# Binder mutants against a gamma-glutamylcyclotransferase family protein

The target is a gamma-glutamylcyclotransferase family protein from Chlorobiales.

Target sequence: MMEKKSHLVFVYGTLMHGYHNHVLLEDAVFLGEAETVEKYRLTYTFFPMLTEPPEVHVKGELYQVDDEALANLDILEDIPHLYQRKKIPIQINQEKHLAWVYVYTTGEGLYEIPTGNYRDVRPRNFS

Starting binder sequence: SKKSKKMDYIIYMRELKRKIIEATKILVKSGSFDPEKFNYPPESPKEAAEAKKELLEELEKIQ

Computed backbone of the complex, before any changes:
Amino acid sequence: MMEKKSHLVFVYGTLMHGYHNHVLLEDAVFLGEAETVEKYRLTYTFFPMLTEPPEVHVKGELYQVDDEALANLDILEDIPHLYQRKKIPIQINQEKHLAWVYVYTTGEGLYEIPTGNYRDVRPRNFS
Amino acid sequence: SKKSKKMDYIIYMRELKRKIIEATKILVKSGSFDPEKFNYPPESPKEAAEAKKELLEELEKIQ
Repeated sequence: MMEKKSHLVFVYGTLMHGYHNHVLLEDAVFLGEAETVEKYRLTYTFFPMLTEPPEVHVKGELYQVDDEALANLDILEDIPHLYQRKKIPIQINQEKHLAWVYVYTTGEGLYEIPTGNYRDVRPRNFS
Repeated sequence: SKKSKKMDYIIYMRELKRKIIEATKILVKSGSFDPEKFNYPPESPKEAAEAKKELLEELEKIQ
């Protein structure tokens, strides 16, 4: 059996530790708390939406996942209708990693997240 | 099948997300969305769940 490809995925919302969709990453390798190297706009209503233009460094978590987990994440994020995946530089302790990030494509949330950290507007036990 | 149950969850959550996005757009356009009700960070999962439920209930009233 060939479960040989792995992917780096940066998550910044409901897939993080303590959020209800994190179960899709229960078998993934957690690499650490991370942030985007470049700036993006981060908004939310009931879940966060990463978009243009550049405003904040987005805070989140970096994972290593297999093909099955990545496919499951794509279904959850409704590719390509709600989100698209882009590879962007992600930083852990000043070390850069190219990782998949789900970018919202059809608008934005009602509220800004000026800190870039979804946890500041939706605490960990939110589900 | 454990894999089937995981897929059921994923599809359920995707459909819920679609419904919430559409409900929010309709309520905002019709003037029925109260941003004061949803413009505060909920402090618990219970508060977040109640807000989502209320949004969906408001949508039912205008459809």

Every structure and every statement about binding here comes from computational prediction, not measurement.

## The loop's outer edge and the helices

Where p.Pro35Lys in the binder's loop and p.Glu47Asp in helix 2 are made, predicted affinity climbs. Pro35 only grazes target Tyr111, whereas lysine lies against target Leu110 and Tyr111 and hydrogen-bonds to both. Position 47 has no lasting contact either way, so the lysine is the likelier cause. This mutant becomes the best design so far.

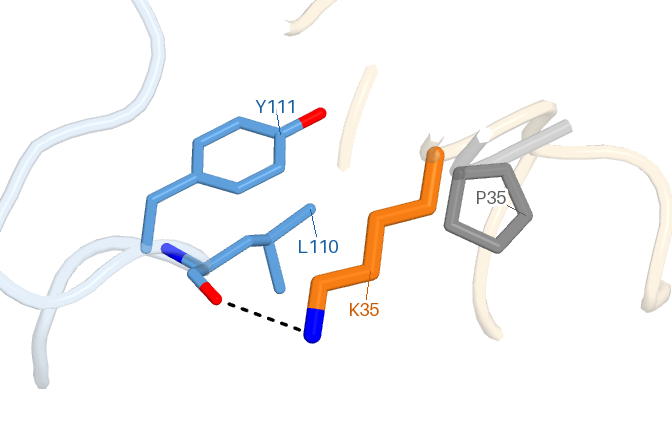
Close-up of p.Pro35Lys with target Leu110 and Tyr111, showing the old side chain in gray, the new in orange and target residues in blue. Dashes in these pictures mark polar contacts in a single prediction; some don't hold up in repeat predictions, and the text doesn't count them.

Versus the best design so far, p.Lys3His in helix 1 with p.Leu55Ile in helix 2 is predicted to bind worse. Histidine, shorter and mostly uncharged, loses the salt bridge from Lys3 to target Glu68. Isoleucine still meets target Phe46, though its branching may fit differently. Neither mutation is kept.

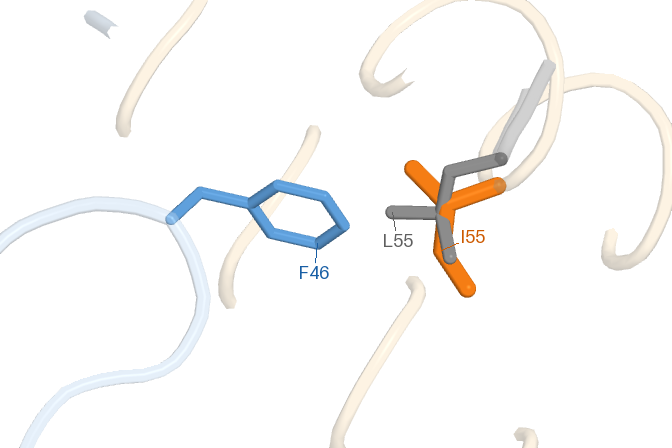
Close-up of p.Leu55Ile with target Phe46.

On this prediction, p.Met7Lys in helix 1, again with p.Leu55Ile, would make binding weaker. Lysine trades methionine's hydrophobic contact with target Ile75 for a hydrogen bond to target Asn72, possibly a poor exchange. Both this mutant and the previous one carry Ile55, which could also be responsible. The pair is dropped.

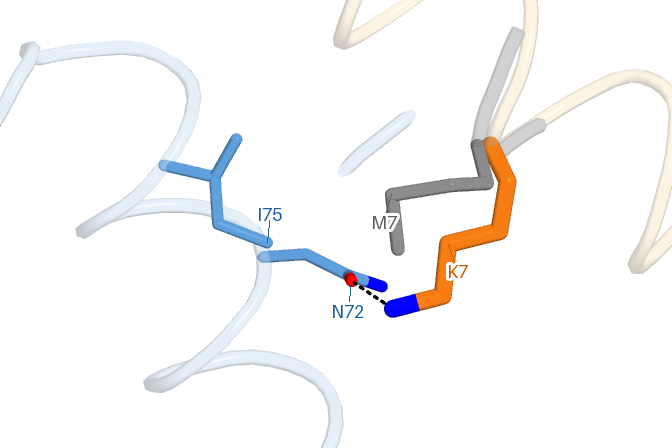
Close-up of p.Met7Lys with target Asn72 and Ile75.

In the p.Met7Ser and p.Lys17Ile mutant, both in helix 1, modelled binding is much weaker than in the best design so far. Serine is too short to reach target Ile75. Isoleucine keeps lysine's contact with target Phe47 but loses both target Leu82 and the salt bridge to target Glu77. Either position could account for the decline, and both revert.

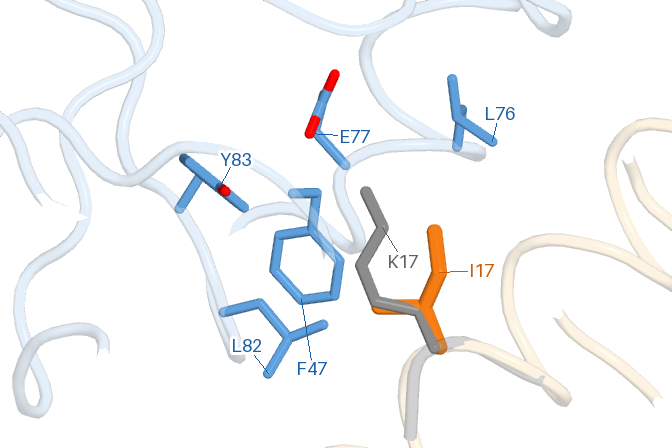
Close-up of p.Lys17Ile with target Phe47, Glu77 and Leu82.

## The loop and the surface around target Phe46

Next, the loop mutations p.Phe33Glu and p.Pro42Ile versus the best design so far: the mutant is predicted to bind far more weakly. Phe33 rests on target Leu110, a nonpolar partner that charged glutamate abandons. Ile42 gains contacts that proline lacks, touching target His20 and Phe46 and forming a backbone hydrogen bond with the latter. These gains do not rescue the mutant, which is discarded.

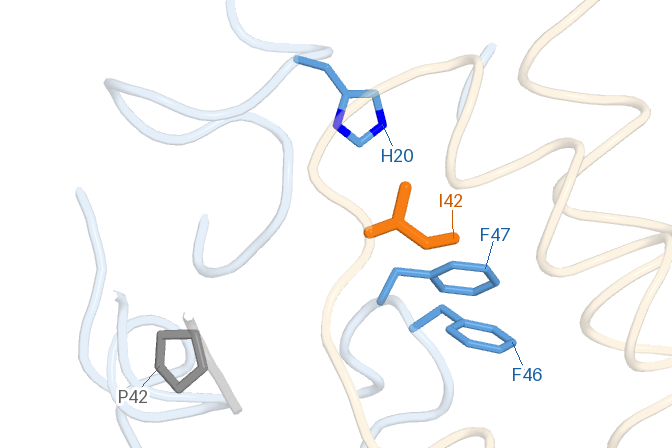
Close-up of p.Pro42Ile with target His20, Phe46 and Phe47, the old binder overlaid on the new pose.

The combination of p.Tyr9Trp in helix 1 and p.Lys52Leu in helix 2 is predicted to leave the binder about as able to bind. Tryptophan still covers target Val23 and Leu24 but lacks tyrosine's hydrogen bonds to target His20 and Asn21. Leu52 loses lysine's contact with target Phe46. New packing elsewhere, on target Phe47 and Pro123, may compensate. Neither mutation is adopted.

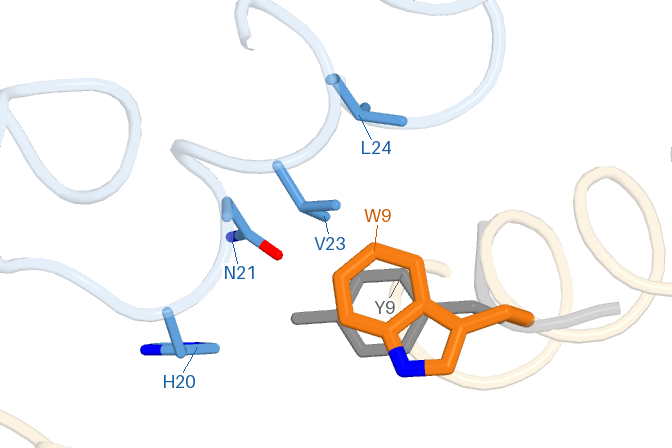
Close-up of p.Tyr9Trp with target His20, Asn21, Val23 and Leu24.

Where p.Phe33Tyr and p.Phe38Ala are made in the loop, computed affinity falls sharply. Tyr33 keeps target Leu110 and adds target Tyr111, but alanine cannot replace the ring of Phe38 against target Phe46. The binder shifts position, and its Lys35 and Asn39 lose hydrogen bonds. The phenylalanines may help seat the loop, and both are restored.

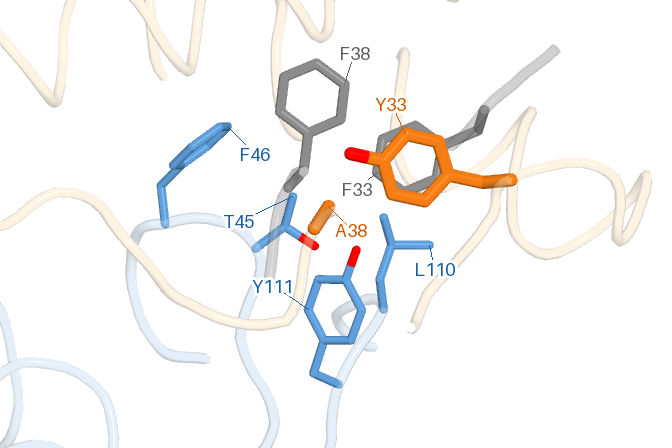
Close-up of p.Phe33Tyr and p.Phe38Ala with target Phe46, Leu110 and Tyr111.

Versus the best design so far, p.Glu43Asn in the loop with p.Lys46Glu in helix 2 is expected to bind better. Asparagine settles against target Pro123, where glutamate has no stable contact. Binder position 46 stays off the target, although a negative charge near the start of a helix may stabilize it. The two effects cannot be separated, and both mutations are carried forward.

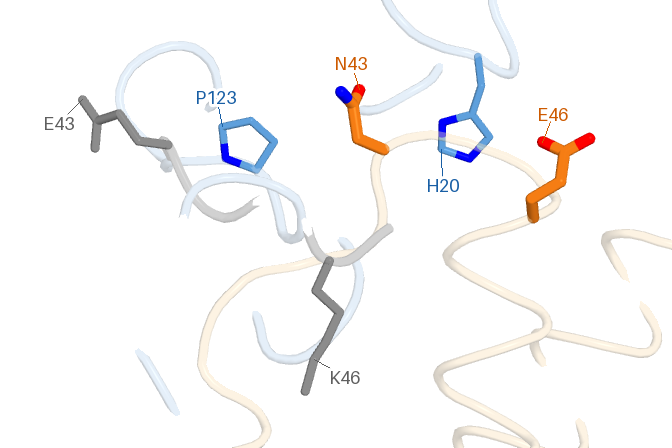
Close-up of p.Glu43Asn and p.Lys46Glu with target His20 and Pro123, the old binder overlaid on the new pose.

On this prediction, p.Phe33Leu in the loop with p.Asp47His in helix 2 would make binding much weaker. Phe33 now spans target Thr45, Phe46 and Leu110, while the smaller leucine reaches only Leu110. Histidine also gives up the hydrogen bond from Asp47 to target Asn125. Either loss could matter, and the pair is rejected.

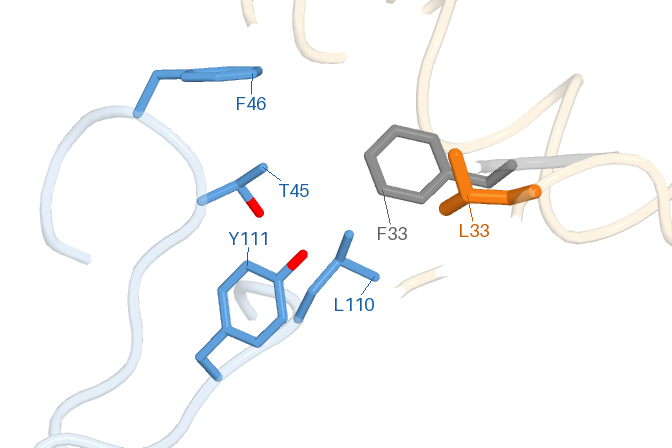
Close-up of p.Phe33Leu with target Thr45, Phe46 and Leu110.

In the mutant with p.Pro41Arg in the loop and p.Ala51Ile in helix 2, modelled binding is stronger than in the best design so far. Arginine leaves proline's contacts with target Tyr44 and Phe46, keeps target Tyr118 and Val121, and reaches target Tyr19 and Pro123. It adds hydrogen bonds to the target backbone at Val121 and Arg122, the latter through its own backbone amide, a donor that proline lacks. Ile51 offers target Phe46 more hydrophobic surface than alanine does. Both mutations may contribute, and both are kept.

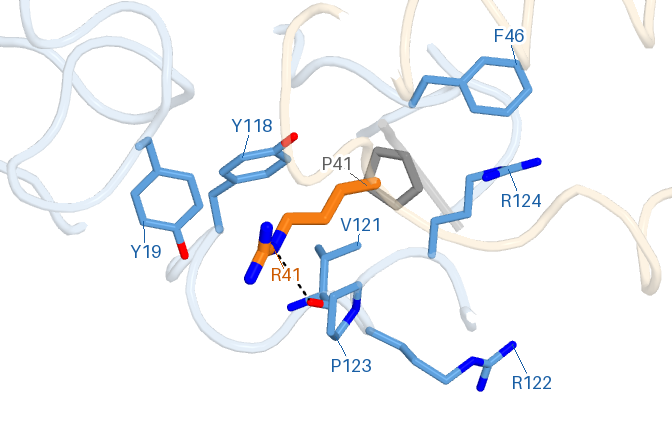
Close-up of p.Pro41Arg with target Tyr19, Tyr118, Val121, Arg122 and Pro123.

## Helix faces and loop anchors

Next, p.Ala48Val and p.Glu57Ala in helix 2 versus the best design so far: predicted binding is about the same. Valine reaches target His20 and Phe47, which alanine does not, but binder Asn43 loses target Pro123, perhaps cancelling the gain. Position 57 has no persistent contact in either form. The mutations are not retained.

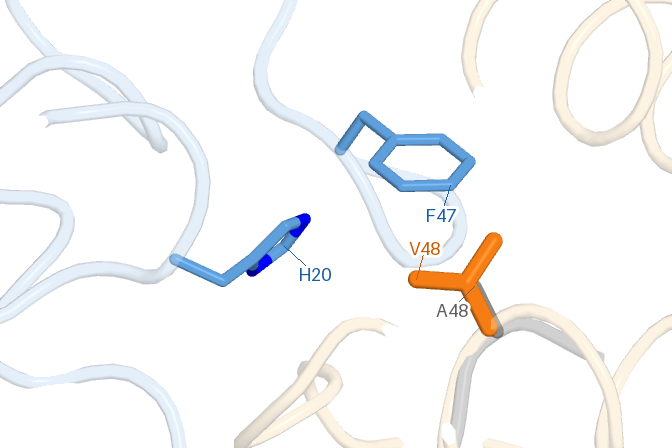
Close-up of p.Ala48Val with target His20 and Phe47.

The combination of p.Lys6Arg in helix 1 and p.Phe33Tyr in the loop is predicted to leave the binder far less able to bind. Arginine preserves the salt bridge to target Glu26 and adds target Leu24, and tyrosine still meets target Leu110. These local contacts do not explain the drop, though elsewhere binder Lys3 loses its salt bridge to target Glu68. Every mutant replacing Phe33 fares badly, which implicates that position without isolating it. Both mutations are dropped.

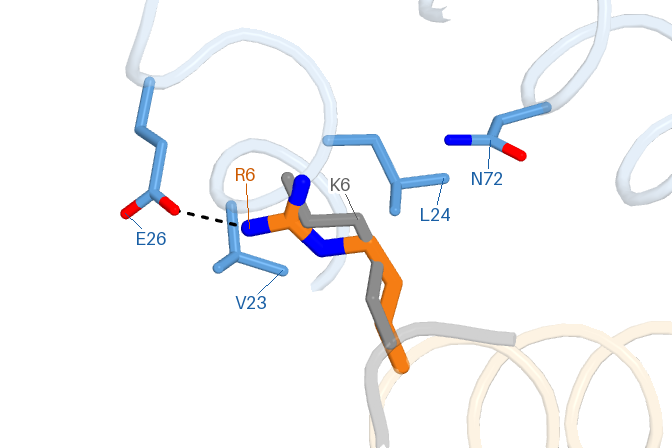
Close-up of p.Lys6Arg with target Leu24 and Glu26.

Where p.Ile20Gly in helix 1 and p.Phe38Val in the loop are made, expected affinity drops steeply. Ile20 lies against target Phe46 and Phe47, whereas glycine scarcely reaches Phe46 and may also loosen the helix. Valine loses the contact of Phe38 with target Phe46. Together they probably leave this aromatic patch poorly covered, and neither is kept.

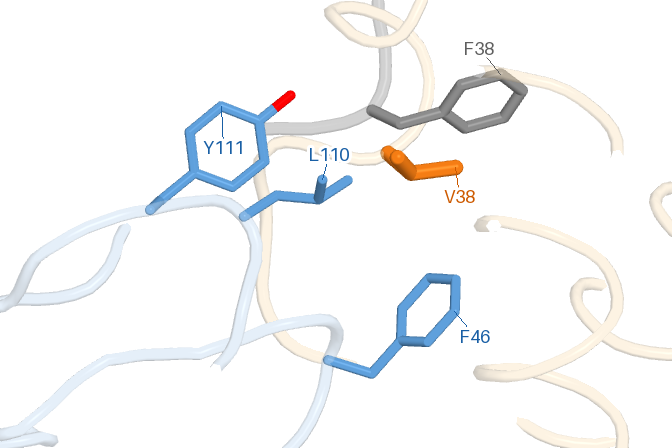
Close-up of p.Phe38Val with target Phe46, Leu110 and Tyr111.

Versus the best design so far, p.Arg14Lys in helix 1 with p.Asn39Asp in the loop is predicted to bind about equally well. Lysine keeps target Ile75 and Asp78 and adds target Leu76. Aspartate preserves the hydrogen bond to target Tyr44 and contact with target Tyr111, adding a backbone-mediated bond to target Arg122. These conservative changes appear tolerated but are not adopted.

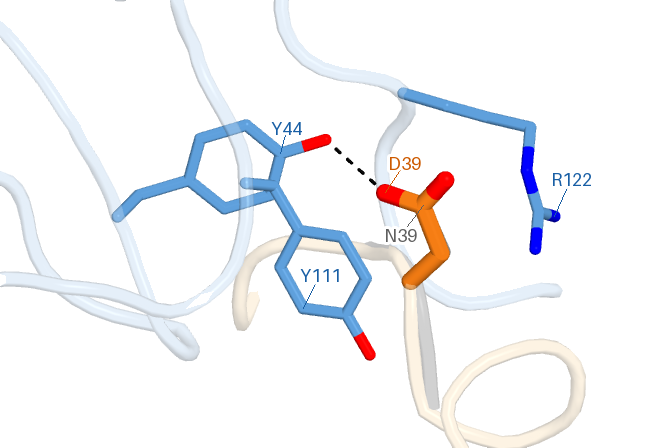
Close-up of p.Asn39Asp with target Tyr44, Tyr111 and Arg122.

On this prediction, p.Lys6Met and p.Lys17Leu in helix 1 would make binding little different. The salt bridges to target Glu26 and Glu77 disappear, but Met6 lies on target Val23 and Leu24, and Leu17 retains target Phe47 and Leu82. Since the earlier Ile17 misses Leu82, nonpolar reach may matter more here than charge. Both lysines stay.

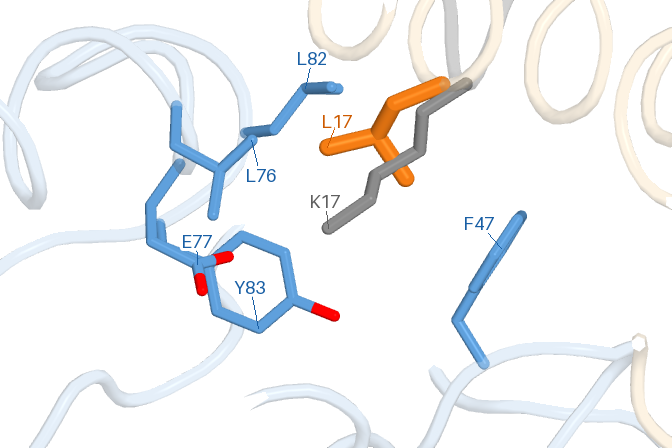
Close-up of p.Lys17Leu with target Phe47, Glu77 and Leu82.

## The target's C-terminal segment

In the mutant with p.Ser44Met in the loop and p.Asp47His in helix 2, computed binding is much weaker than in the best design so far. Position 44 only brushes the target with either side chain. Asp47 now forms a salt bridge with target Arg124, which histidine cannot maintain, and binder Tyr40 loses target Phe46 and Arg124. Both His47 mutants fare badly, suggesting that the carboxylate matters. The pair is discarded.

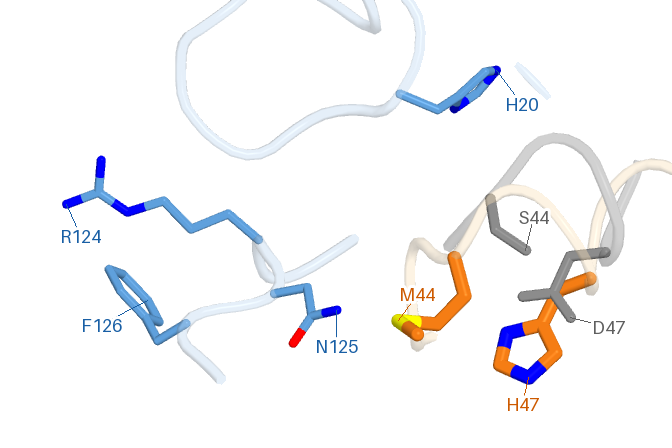
Close-up of p.Asp47His and p.Ser44Met with target His20, Arg124 and Asn125.

Next, p.Arg18Tyr in helix 1 and p.Arg41Val in the loop versus the best design so far: they are predicted to bind about the same. Tyrosine replaces the salt bridge to target Asp78 with a hydrogen bond and touches target Leu82, while binder Arg14 takes over the charge pairing. Valine exchanges target Tyr19 and Pro123 for Tyr44 and Phe46 but keeps the backbone hydrogen bonds to target Arg122 and Arg124. Those bonds may matter more than arginine's charge. Neither mutation is adopted.

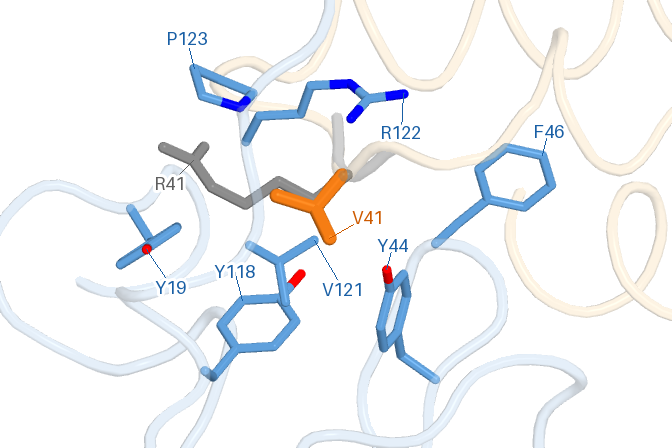
Close-up of p.Arg41Val with target Tyr44, Phe46, Tyr118, Val121 and Arg122.

## The overall interface

The best design overall carries p.Pro35Lys, p.Pro41Arg, p.Glu43Asn, p.Lys46Glu, p.Glu47Asp and p.Ala51Ile. It is predicted to bind far better than the starting binder, with a confidently modelled interface.

Final binder sequence: SKKSKKMDYIIYMRELKRKIIEATKILVKSGSFDKEKFNYRPNSPEDAAEIKKELLEELEKIQ

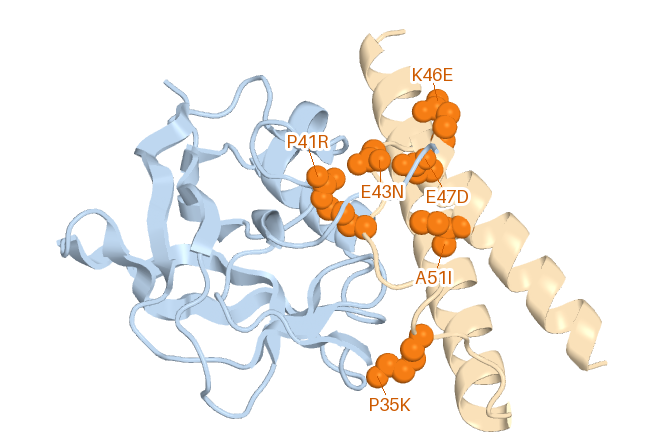
The final complex, with the target in pale blue, the binder in pale orange and side chains that differ from the start as orange spheres.

Because mutations come in pairs, preferences at single positions are inferences. The predictions favor bulky hydrophobic cover for target Phe46 and Phe47, supplied by binder Ile20, Phe38, Ile51 and Leu55, with Phe33 on target Leu110. Along helix 1, they favor aromatic and nonpolar side chains at positions 7, 9 and 10 against target Val23, Leu24 and Ile75, and a side chain at 17 that reaches target Leu82. The salt bridges from binder positions 6, 17 and 18 appear replaceable when other contacts compensate, whereas Lys3 seems worth keeping opposite target Glu68.

In and beside the loop, the predictions favor lysine at 35 by target Tyr111, a hydrogen-bonding side chain at 39 by target Tyr44, a free backbone amide at 41, asparagine at 43 by target Pro123 and aspartate at 47 facing target Arg124. They argue against replacing Phe33, shrinking Ile20 or Phe38, making position 7 polar, and placing histidine at 47 or isoleucine at 55.